# Reading a nanobody interface with a polyhydroxyalkanoic acid system protein

The starting design is a 124-residue nanobody that sets its three binding loops, the CDRs, against a polyhydroxyalkanoic acid system family protein from Gammaproteobacteria. Every structure and outcome here is a model's prediction, not an experimental result.

Target sequence: MSRIYIQRDHDLDAKTLQQRAENLASQLRSEFGGDYRWEGNTVHYHYSGGIDARLTLQKDDILVDVKLGVLMLMAKKPLERKIHKYLDKHLA

Starting nanobody: QVQLVESGGGMVQPGGSLRLSCAASGFTFRDAVLSWVRRAPGKGPEWVSTILPFGGVTSYADSVKGRFTISRDNAKNTLYLQMNSLKPEDTALYYCTAIEFIGGFPPGKEYKYWGQGTQVTVSS

Backbone model:
């Protein structure tokens, strides 16, 4: 099992940040299946094919912690790049 | 009933192009991990490419990078492989495969499905 860790600064207020995180989780569920839930200030996304992602919302940054199963290892670098691009688009 | 039906194979000269299709039914296509695997004459299976449910997240065997492009259309339940700059060593029976996962992560069950294959022959 492999992991992706991303820390990203933001200047959004809490409500806007929550909406952006919810939109990301909802888009992933809609496009790829899986499910998500809120646990306080963290969105938990799961895809049974090998993704367990936690997006923790903080005042000045976001922490992304993604656990990847074996089938997802071959796409780790491309997936990490896509996550960075998505955050650039939606946190800016 | 699960079906994966490949098409688009044929004979082509070196340097030519082909586009393979794989029509799928009987499982949740948009959630599945999809791959192309090929078997050359007298050889075992060789992985070619994989595409994840996240569109555009793809991986390729070194032997086909830059020449082959995997894609999926979830609205049509169809997987594609665009093959360009074909070489004689690409001659093989090409299979569509799918892995469906049931339950959470780690999954309770996974099911792997195979098509019957479509022949690609690259010859003068």
């Amino acid at each position: 099992m492999s992991r992706i860790y991303i820390q990203r600064d933001h200047d959004l207020d809490a409500k806007t940040l929550q909406q952006r995180a919810e939109n990301l989780a909802s888009q992933l569920r809609s496009e790829f299946g899986g499910d998500y839930r809120w646990e306080g200030n963290t969105v938990h996304y799961h895809y049974s094919g090998g993704i367990d992602a936690r997006l923790t919302l903080q005042k000045d940054d976001i922490l992304v912690d993604v656990k990847l199963g074996v089938l997802m290892l071959m796409a780790k670098k491309p997936l990490e790049r896509k996550i960075h691009k998505y955050l650039d688009k939606h946190l800016a | 009933q699960v079906q994966l039906v490949e098409s688009g194979g044929g004979m082509v000269q070196p340097g030519g192009s082909l586009r393979l299709s794989c029509a799928a039914s009987g499982f949740t296509f948009r959630d599945a991990v999809l791959s192309w695997v090929r078997r050359a004459p007298g050889k075992g299976p060789e992985w070619v490419s994989t595409i994840l449910p996240f569109g555009g997240v793809t991986s390729y065997a070194d032997s086909v990078k830059g020449r082959f492009t995997i894609s999926r259309d979830n609205a049509k339940n169809t997987l594609y492989l665009q093959m360009n700059s074909l070489k004689p060593e690409d001659t093989a029976l090409y299979y569509c495969t799918a892995i469906e996962f049931i339950g959470g992560f780690p999954p309770g069950k996974e099911y792997k499905y195979w098509g019957q294959g479509t022949q690609v022959t690259v010859s003068s």

Residues are numbered sequentially along each chain, without an antibody numbering scheme. In CDR1, D31 makes a backbone hydrogen bond to target Y47. CDR2 lies mostly against the target's helices: T50 and S59 meet target M74, L52 meets target M72, and V57 meets target A75. P53 rests on target F32 and Y47, and F54 on target F32 and I51.

In CDR3, I99 and F101 share target L71, with F101 also covering the target loop at S48 and G49. F105 lies across target M1, G50, I51, D52 and G69. Each candidate is made from, and compared with, the best design so far, called the parent.

## CDR3 at the target's S48–G49 loop

With S59E/F101L, predicted binding weakens. In the parent, S59 touches target M74 and F101 spans target S48, G49 and L71, but the candidate cannot be placed reliably, so its contacts are unknown. A charge beside methionine or the loss of the aromatic ring could each be costly.

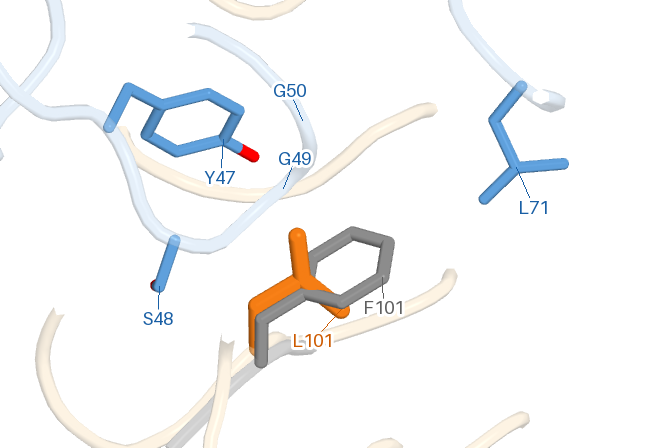
F101L laid onto the parent's pose near target Y47, S48, G49 and L71, with the old side chain gray, the new one orange and target residues blue. Throughout, dashed lines are the polar contacts of just the one model drawn; a bond that most other predictions lack is treated as absent in the text.

The F101S variant is predicted to bind the target worse than the parent. It has no dependable pose either, but this time the mutation stands alone. Small, polar serine presumably cannot cover the surface between the target loop and L71 as phenylalanine does in this parent.

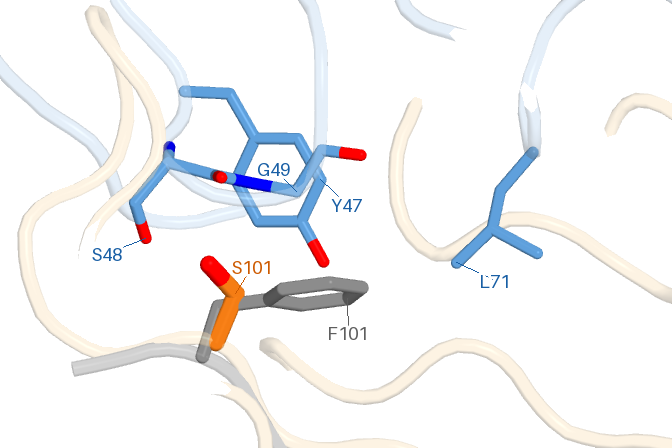
F101S laid onto the parent's pose, beside target Y47, S48, G49 and L71.

For the F101A variant, we'd expect weaker binding than the parent's. Its placement is uncertain, and a methyl group is all that remains of the side chain that met target S48, G49 and L71. Since nonpolar alanine also loses ground, lost bulk seems a better explanation than polarity in the starting design.

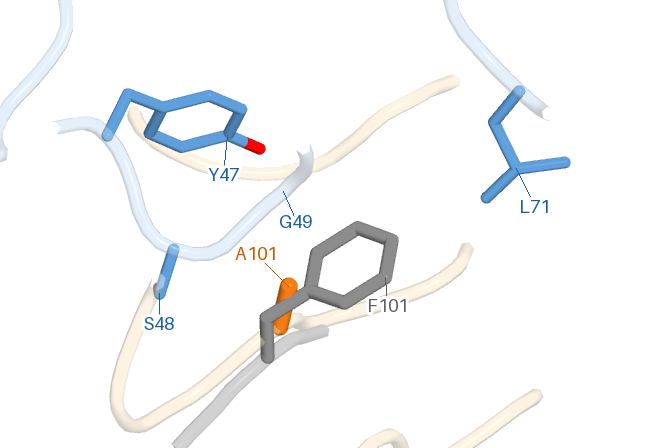
F101A overlaid on the parent's pose, with target Y47, S48, G49 and L71.

## Around the target's helices and strands

As modelled, G56E makes the nanobody neither a tighter nor a looser binder, and the parent stays. G56 in CDR2 has no steady target contact to lose. The candidate's pose is unresolved, so there is no evidence that the glutamate finds a partner.

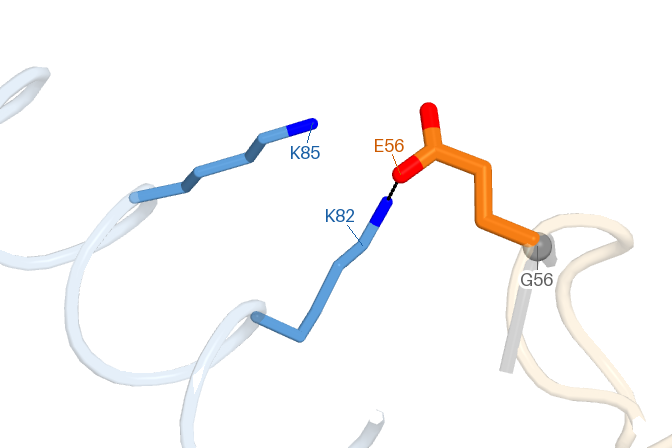
G56E with target K82 and K85.

With V33Y/T50W, modelled binding weakens. In the parent, V33 only grazes target Y47 and M72, while T50 sits against target M74. Two large aromatic side chains may crowd this space, though the candidate gives no trustworthy pose in which to check, and neither mutation can be blamed separately.

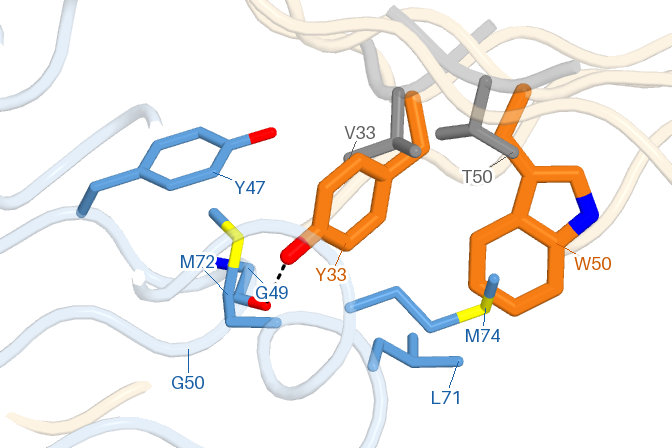
V33Y/T50W with target Y47, L71, M72 and M74.

The F101Y/F105Q variant is predicted to bind worse than the parent. Tyrosine keeps the ring that met target L71 and adds a hydroxyl, while glutamine replaces the ring lying across target G50, I51 and D52 with a flexible amide. Losing that flat surface is a plausible cost, but the new contacts are unknown and the hydroxyl could also matter.

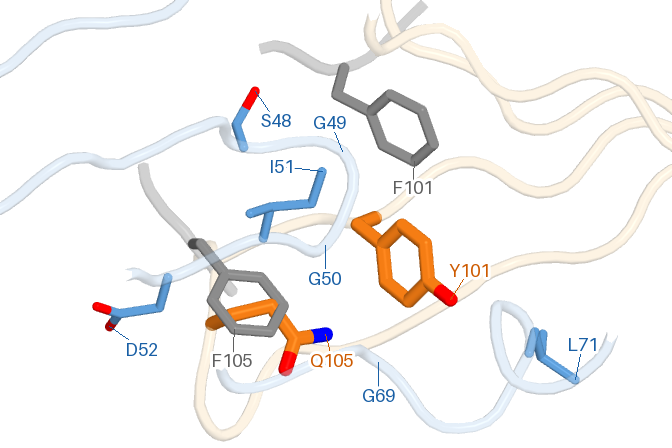
F101Y/F105Q with target S48, G49, G50, I51, D52, G69 and L71.

For T58I/F105K, we'd expect binding to be weaker than the parent's. T58 has no lasting contact with the target, whereas F105 has a broad footprint from target M1 to G69. Suspicion therefore falls on exchanging the ring for a charged lysine, although the paired mutations and uncertain pose leave this an inference.

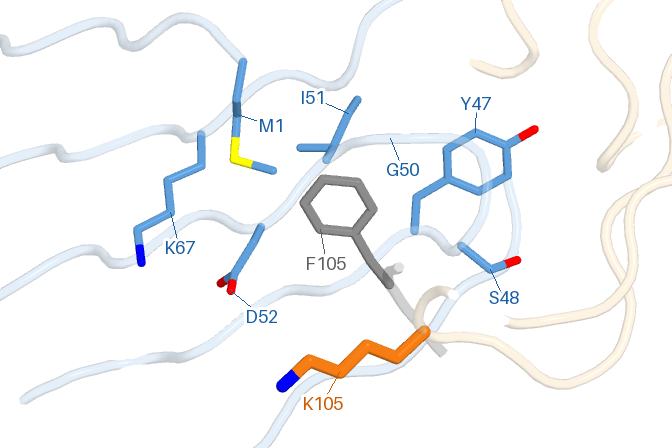
F105K laid onto the parent's pose among target M1, G50, I51, D52 and K67.

F54T is expected to make the nanobody a looser binder. The parent's F54 nestles against target F32 and I51, an aromatic and an aliphatic residue that both suit a phenyl ring. No reliable pose emerges for the candidate, but threonine is probably too short and polar to fill the same space.

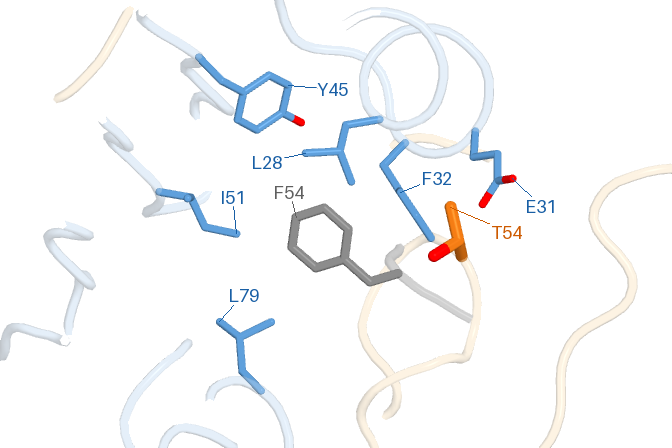
F54T overlaid on the parent's pose near target F32, Y45, I51 and L79.

With L52D/I99Q, binding is predicted to weaken. L52 and I99 make hydrophobic contacts with target M72 and L71 respectively, and where their replacements sit is unclear. Burying a carboxylate or an amide without a polar partner costs favorable interactions with water, so either mutation could be responsible.

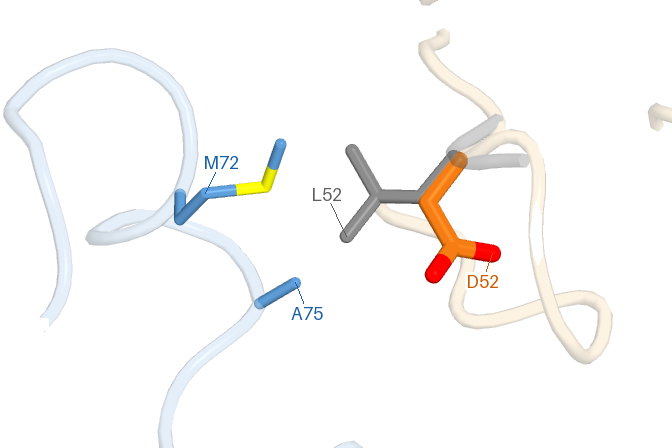
L52D laid onto the parent's pose beside target M72 and A75.

## The CDR3 rim and target L71 and M74

The G104N variant is predicted to bind about as well as the parent and is not carried forward. G104 brushes target S48, and the asparagine brushes target H46 instead, while binder V57 gains a contact with target P78. Trading one glancing contact for another appears to matter little.

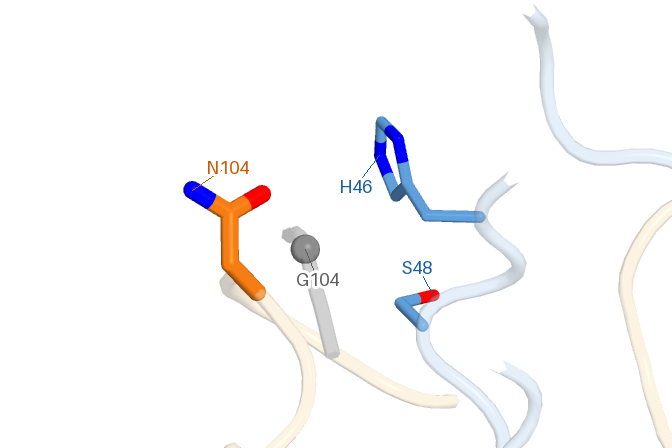
G104N with target H46 and S48.

For the T50N variant, we'd expect weaker binding. T50 leans on target M74, and the candidate has no well-defined placement. Asparagine is similar in size but more polar, and lacks threonine's methyl group. Together with V33Y/T50W, this suggests that threonine's compact, branched shape suits the position.

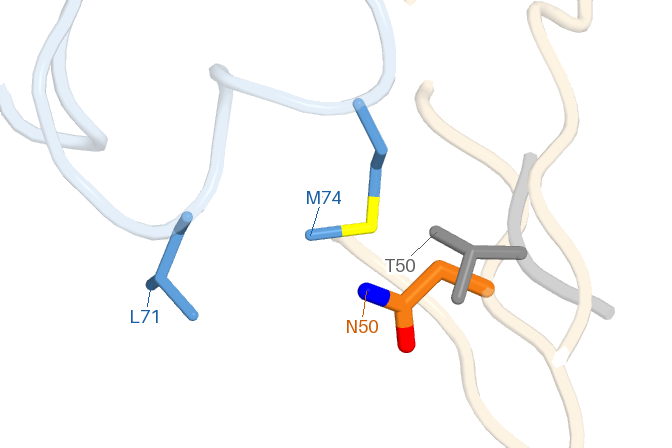
T50N with target L71 and M74.

I99L/P107N leaves computed binding neither tighter nor looser, so the parent is unchanged. Leucine only skims target L71, where isoleucine sat firmly, and asparagine gives up proline's faint touch on target S48. Both positions seem to have some latitude, though opposing effects could be cancelling.

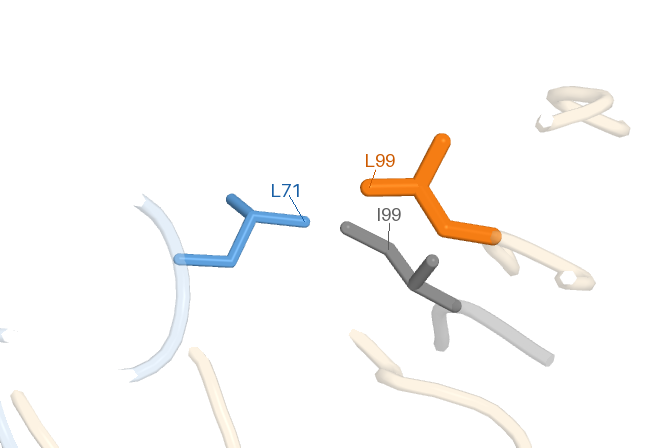
I99L beside target L71.

## The loops around target F32, Y47 and L71

With D31M/K112R, predicted binding improves, and this candidate becomes the parent. Position 31 exchanges its backbone hydrogen bond to target Y47 for methionine packing against target G33. Position 112, in CDR3, has no steady target contact as either lysine or arginine.

Elsewhere, F54 gains target L79, G104 forms a backbone hydrogen bond to target H46, and F105 reaches target D35. Meanwhile P53 loses target Y47, and F105 loses target M1 and G50. The benefit may come from this wider resettling, and it belongs to the pair because neither mutation is tested alone.

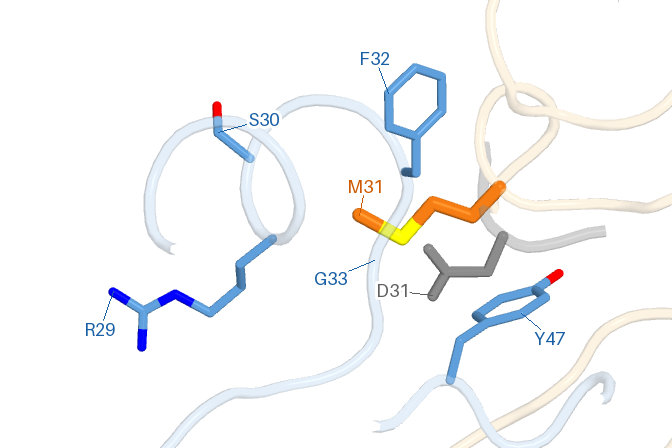
D31M with target R29, S30, F32, G33 and Y47.

The G55M/F101S variant is predicted to bind the target far better, and it becomes the new parent. G55 offered only a backbone hydrogen bond to target K82. Methionine keeps that bond and adds packing against target F32, K82, I83 and Y86. Its flexible, nonpolar side chain suits a helical surface made of aromatic rings, isoleucine and the hydrocarbon stem of a lysine. S101 keeps target L71 but gives up the ring's contacts with target Y47, S48 and G49.

The pose also shifts. M31 moves from target G33 to Y47, V33 gains target M74, and P53 gains target M72. R30 loses a hydrogen bond to the backbone of target S30, and S59 leaves target M74. Recall that F101S alone is unfavorable in the starting design. The methionine's packing may outweigh that cost, or the new pose may remove it, so a mutation's effect has to be read in its context.

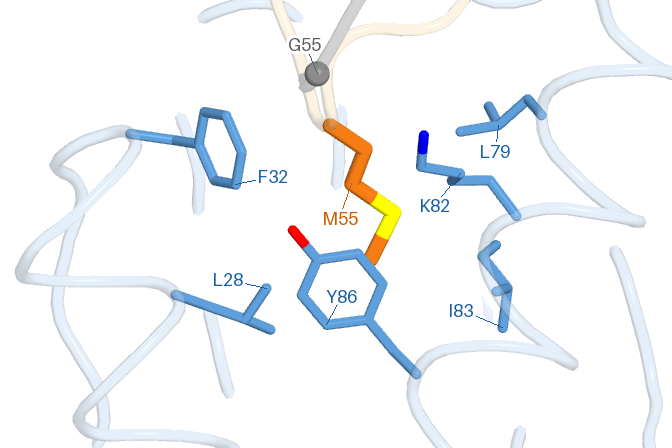
G55M among target L28, F32, L79, K82, I83 and Y86.

## Along CDR3 and the flanks of CDR2

For the E110M variant, we'd expect binding on par with the parent's, and E110 stays. Both glutamate and methionine rest against target V70. The contact may need only the hydrocarbon stem they share, which would explain why a more hydrophobic residue brings no gain.

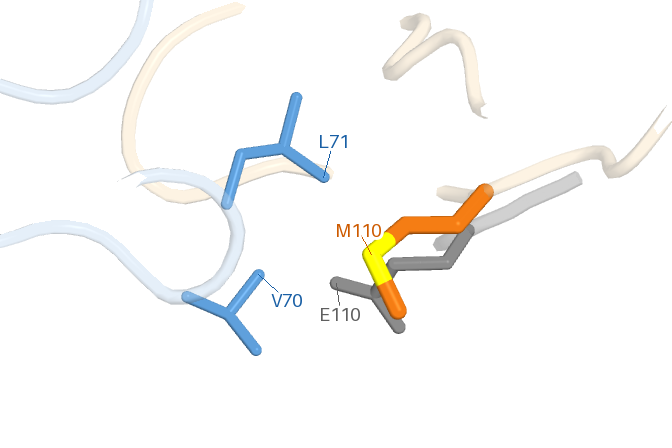
E110M with target V70 and L71.

P53V/F105A is expected to make the nanobody a far looser binder. In this parent, P53 contacts target M72, and F105 is surrounded by target M1, H46, G50, I51, D52, K67, L68 and G69. The candidate cannot be positioned with confidence. Alanine could hardly fill the ring's place, and valine removes proline's constraint on CDR2, so both may contribute.

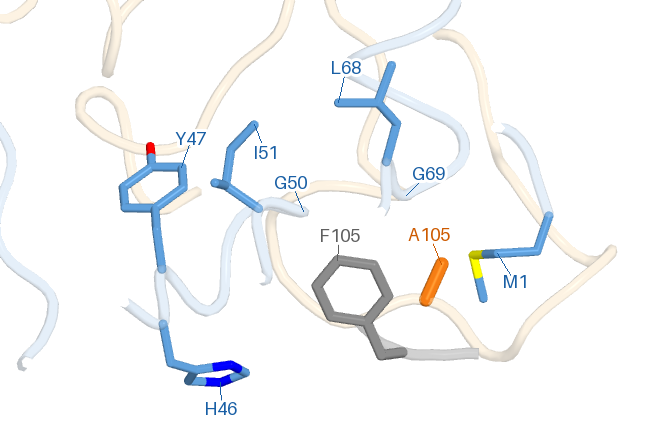
F105A laid onto the parent's pose among target M1, H46, G50, I51, L68 and G69.

With S101V/G104R, computed binding weakens sharply. Valine contacts target L71 as serine did, and arginine finds no steady partner where glycine grazed target S48. F105 gains target S48 and P106 gains target M1, while E110 loses target V70. These modest changes do not explain so large a drop. Strain in CDR3 is possible, although the earlier tolerance of G104N argues against a strict need for glycine.

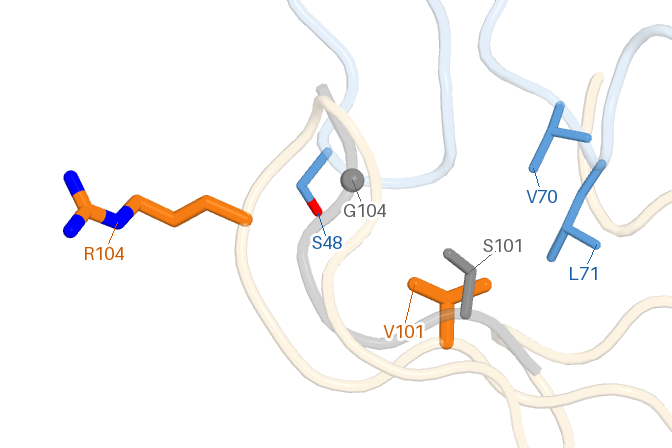
S101V/G104R with target S48, V70 and L71.

The V57P/P106G variant is predicted to bind far worse. The parent's V57 lies along a target helix at P78, L79 and K82, while P106 just reaches target M1, and the candidate yields no reliable pose for comparison. Adding a proline may distort CDR2, and swapping one for glycine may loosen CDR3, but the two effects cannot be separated.

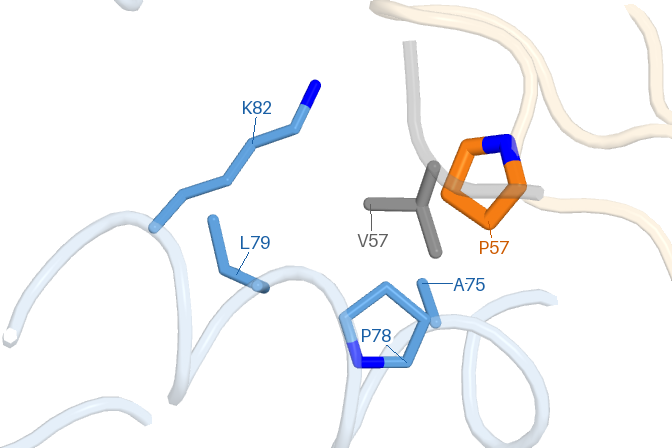
V57P with target A75, P78, L79 and K82.

For the P107M variant, we'd expect stronger binding than the parent's, and the mutation is kept. P107 lightly touches target M1, and the methionine has no steady target contact at all. The gains are elsewhere: F105 now packs against target S48 and forms a backbone-to-backbone hydrogen bond with it, and E110 meets target L71. The effect appears indirect, perhaps because CDR3 settles differently. Removing proline may not be enough by itself, since I99L/P107N makes little difference in the starting design.

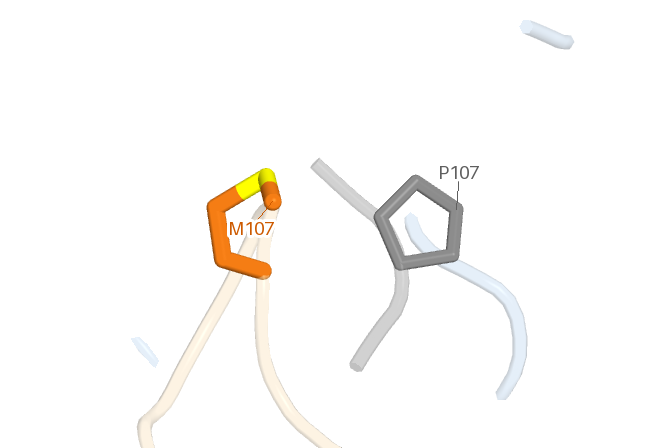
P107M with the old binder laid onto the new pose and no target residue close enough to draw.

## The whole interface

The best design overall carries D31M/G55M/F101S/P107M/K112R. It is predicted to bind far better than the starting design, and its interface is modelled with confidence.

Final nanobody: QVQLVESGGGMVQPGGSLRLSCAASGFTFRMAVLSWVRRAPGKGPEWVSTILPFMGVTSYADSVKGRFTISRDNAKNTLYLQMNSLKPEDTALYYCTAIESIGGFPMGKEYRYWGQGTQVTVSS

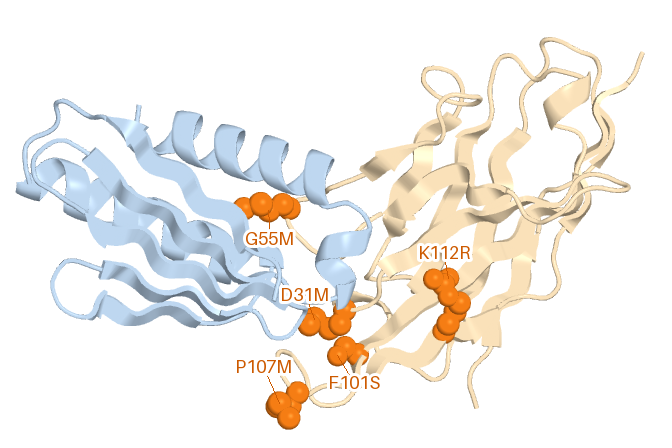
The final complex, with the target pale blue, the binder pale orange and side chains that differ from the start as orange spheres.

The predictions favor a hydrophobic CDR2 set largely against the target's helices. That means an aromatic ring at 54 for target F32, Y45, Y47, I51, M72 and L79, and a long, flexible nonpolar side chain at 55 for target F32, K82, I83 and Y86. Aliphatic L52 and V57 flank them, while P53 and M55 make backbone hydrogen bonds to target Y47 and K82 respectively. Nonpolar M31, V33 and I99 extend the interface over target Y47, L71 and M74.

In CDR3, they favor keeping phenylalanine at 105, spread over the target's strands and loops and bonded through its backbone to target S48. Every candidate replacing it fares worse, though always alongside another mutation. Position 101 prefers phenylalanine in the starting pose but accommodates serine alongside M55, and methionine at 107 seems to help through loop shape.

The predictions argue against shrinking the rings at 54 and 105, putting charged or polar groups at those positions or at 52 and 99 together, and crowding 33 and 50 with large aromatics. They also call for care with proline and glycine, whose replacement may change contacts well beyond the mutated residue.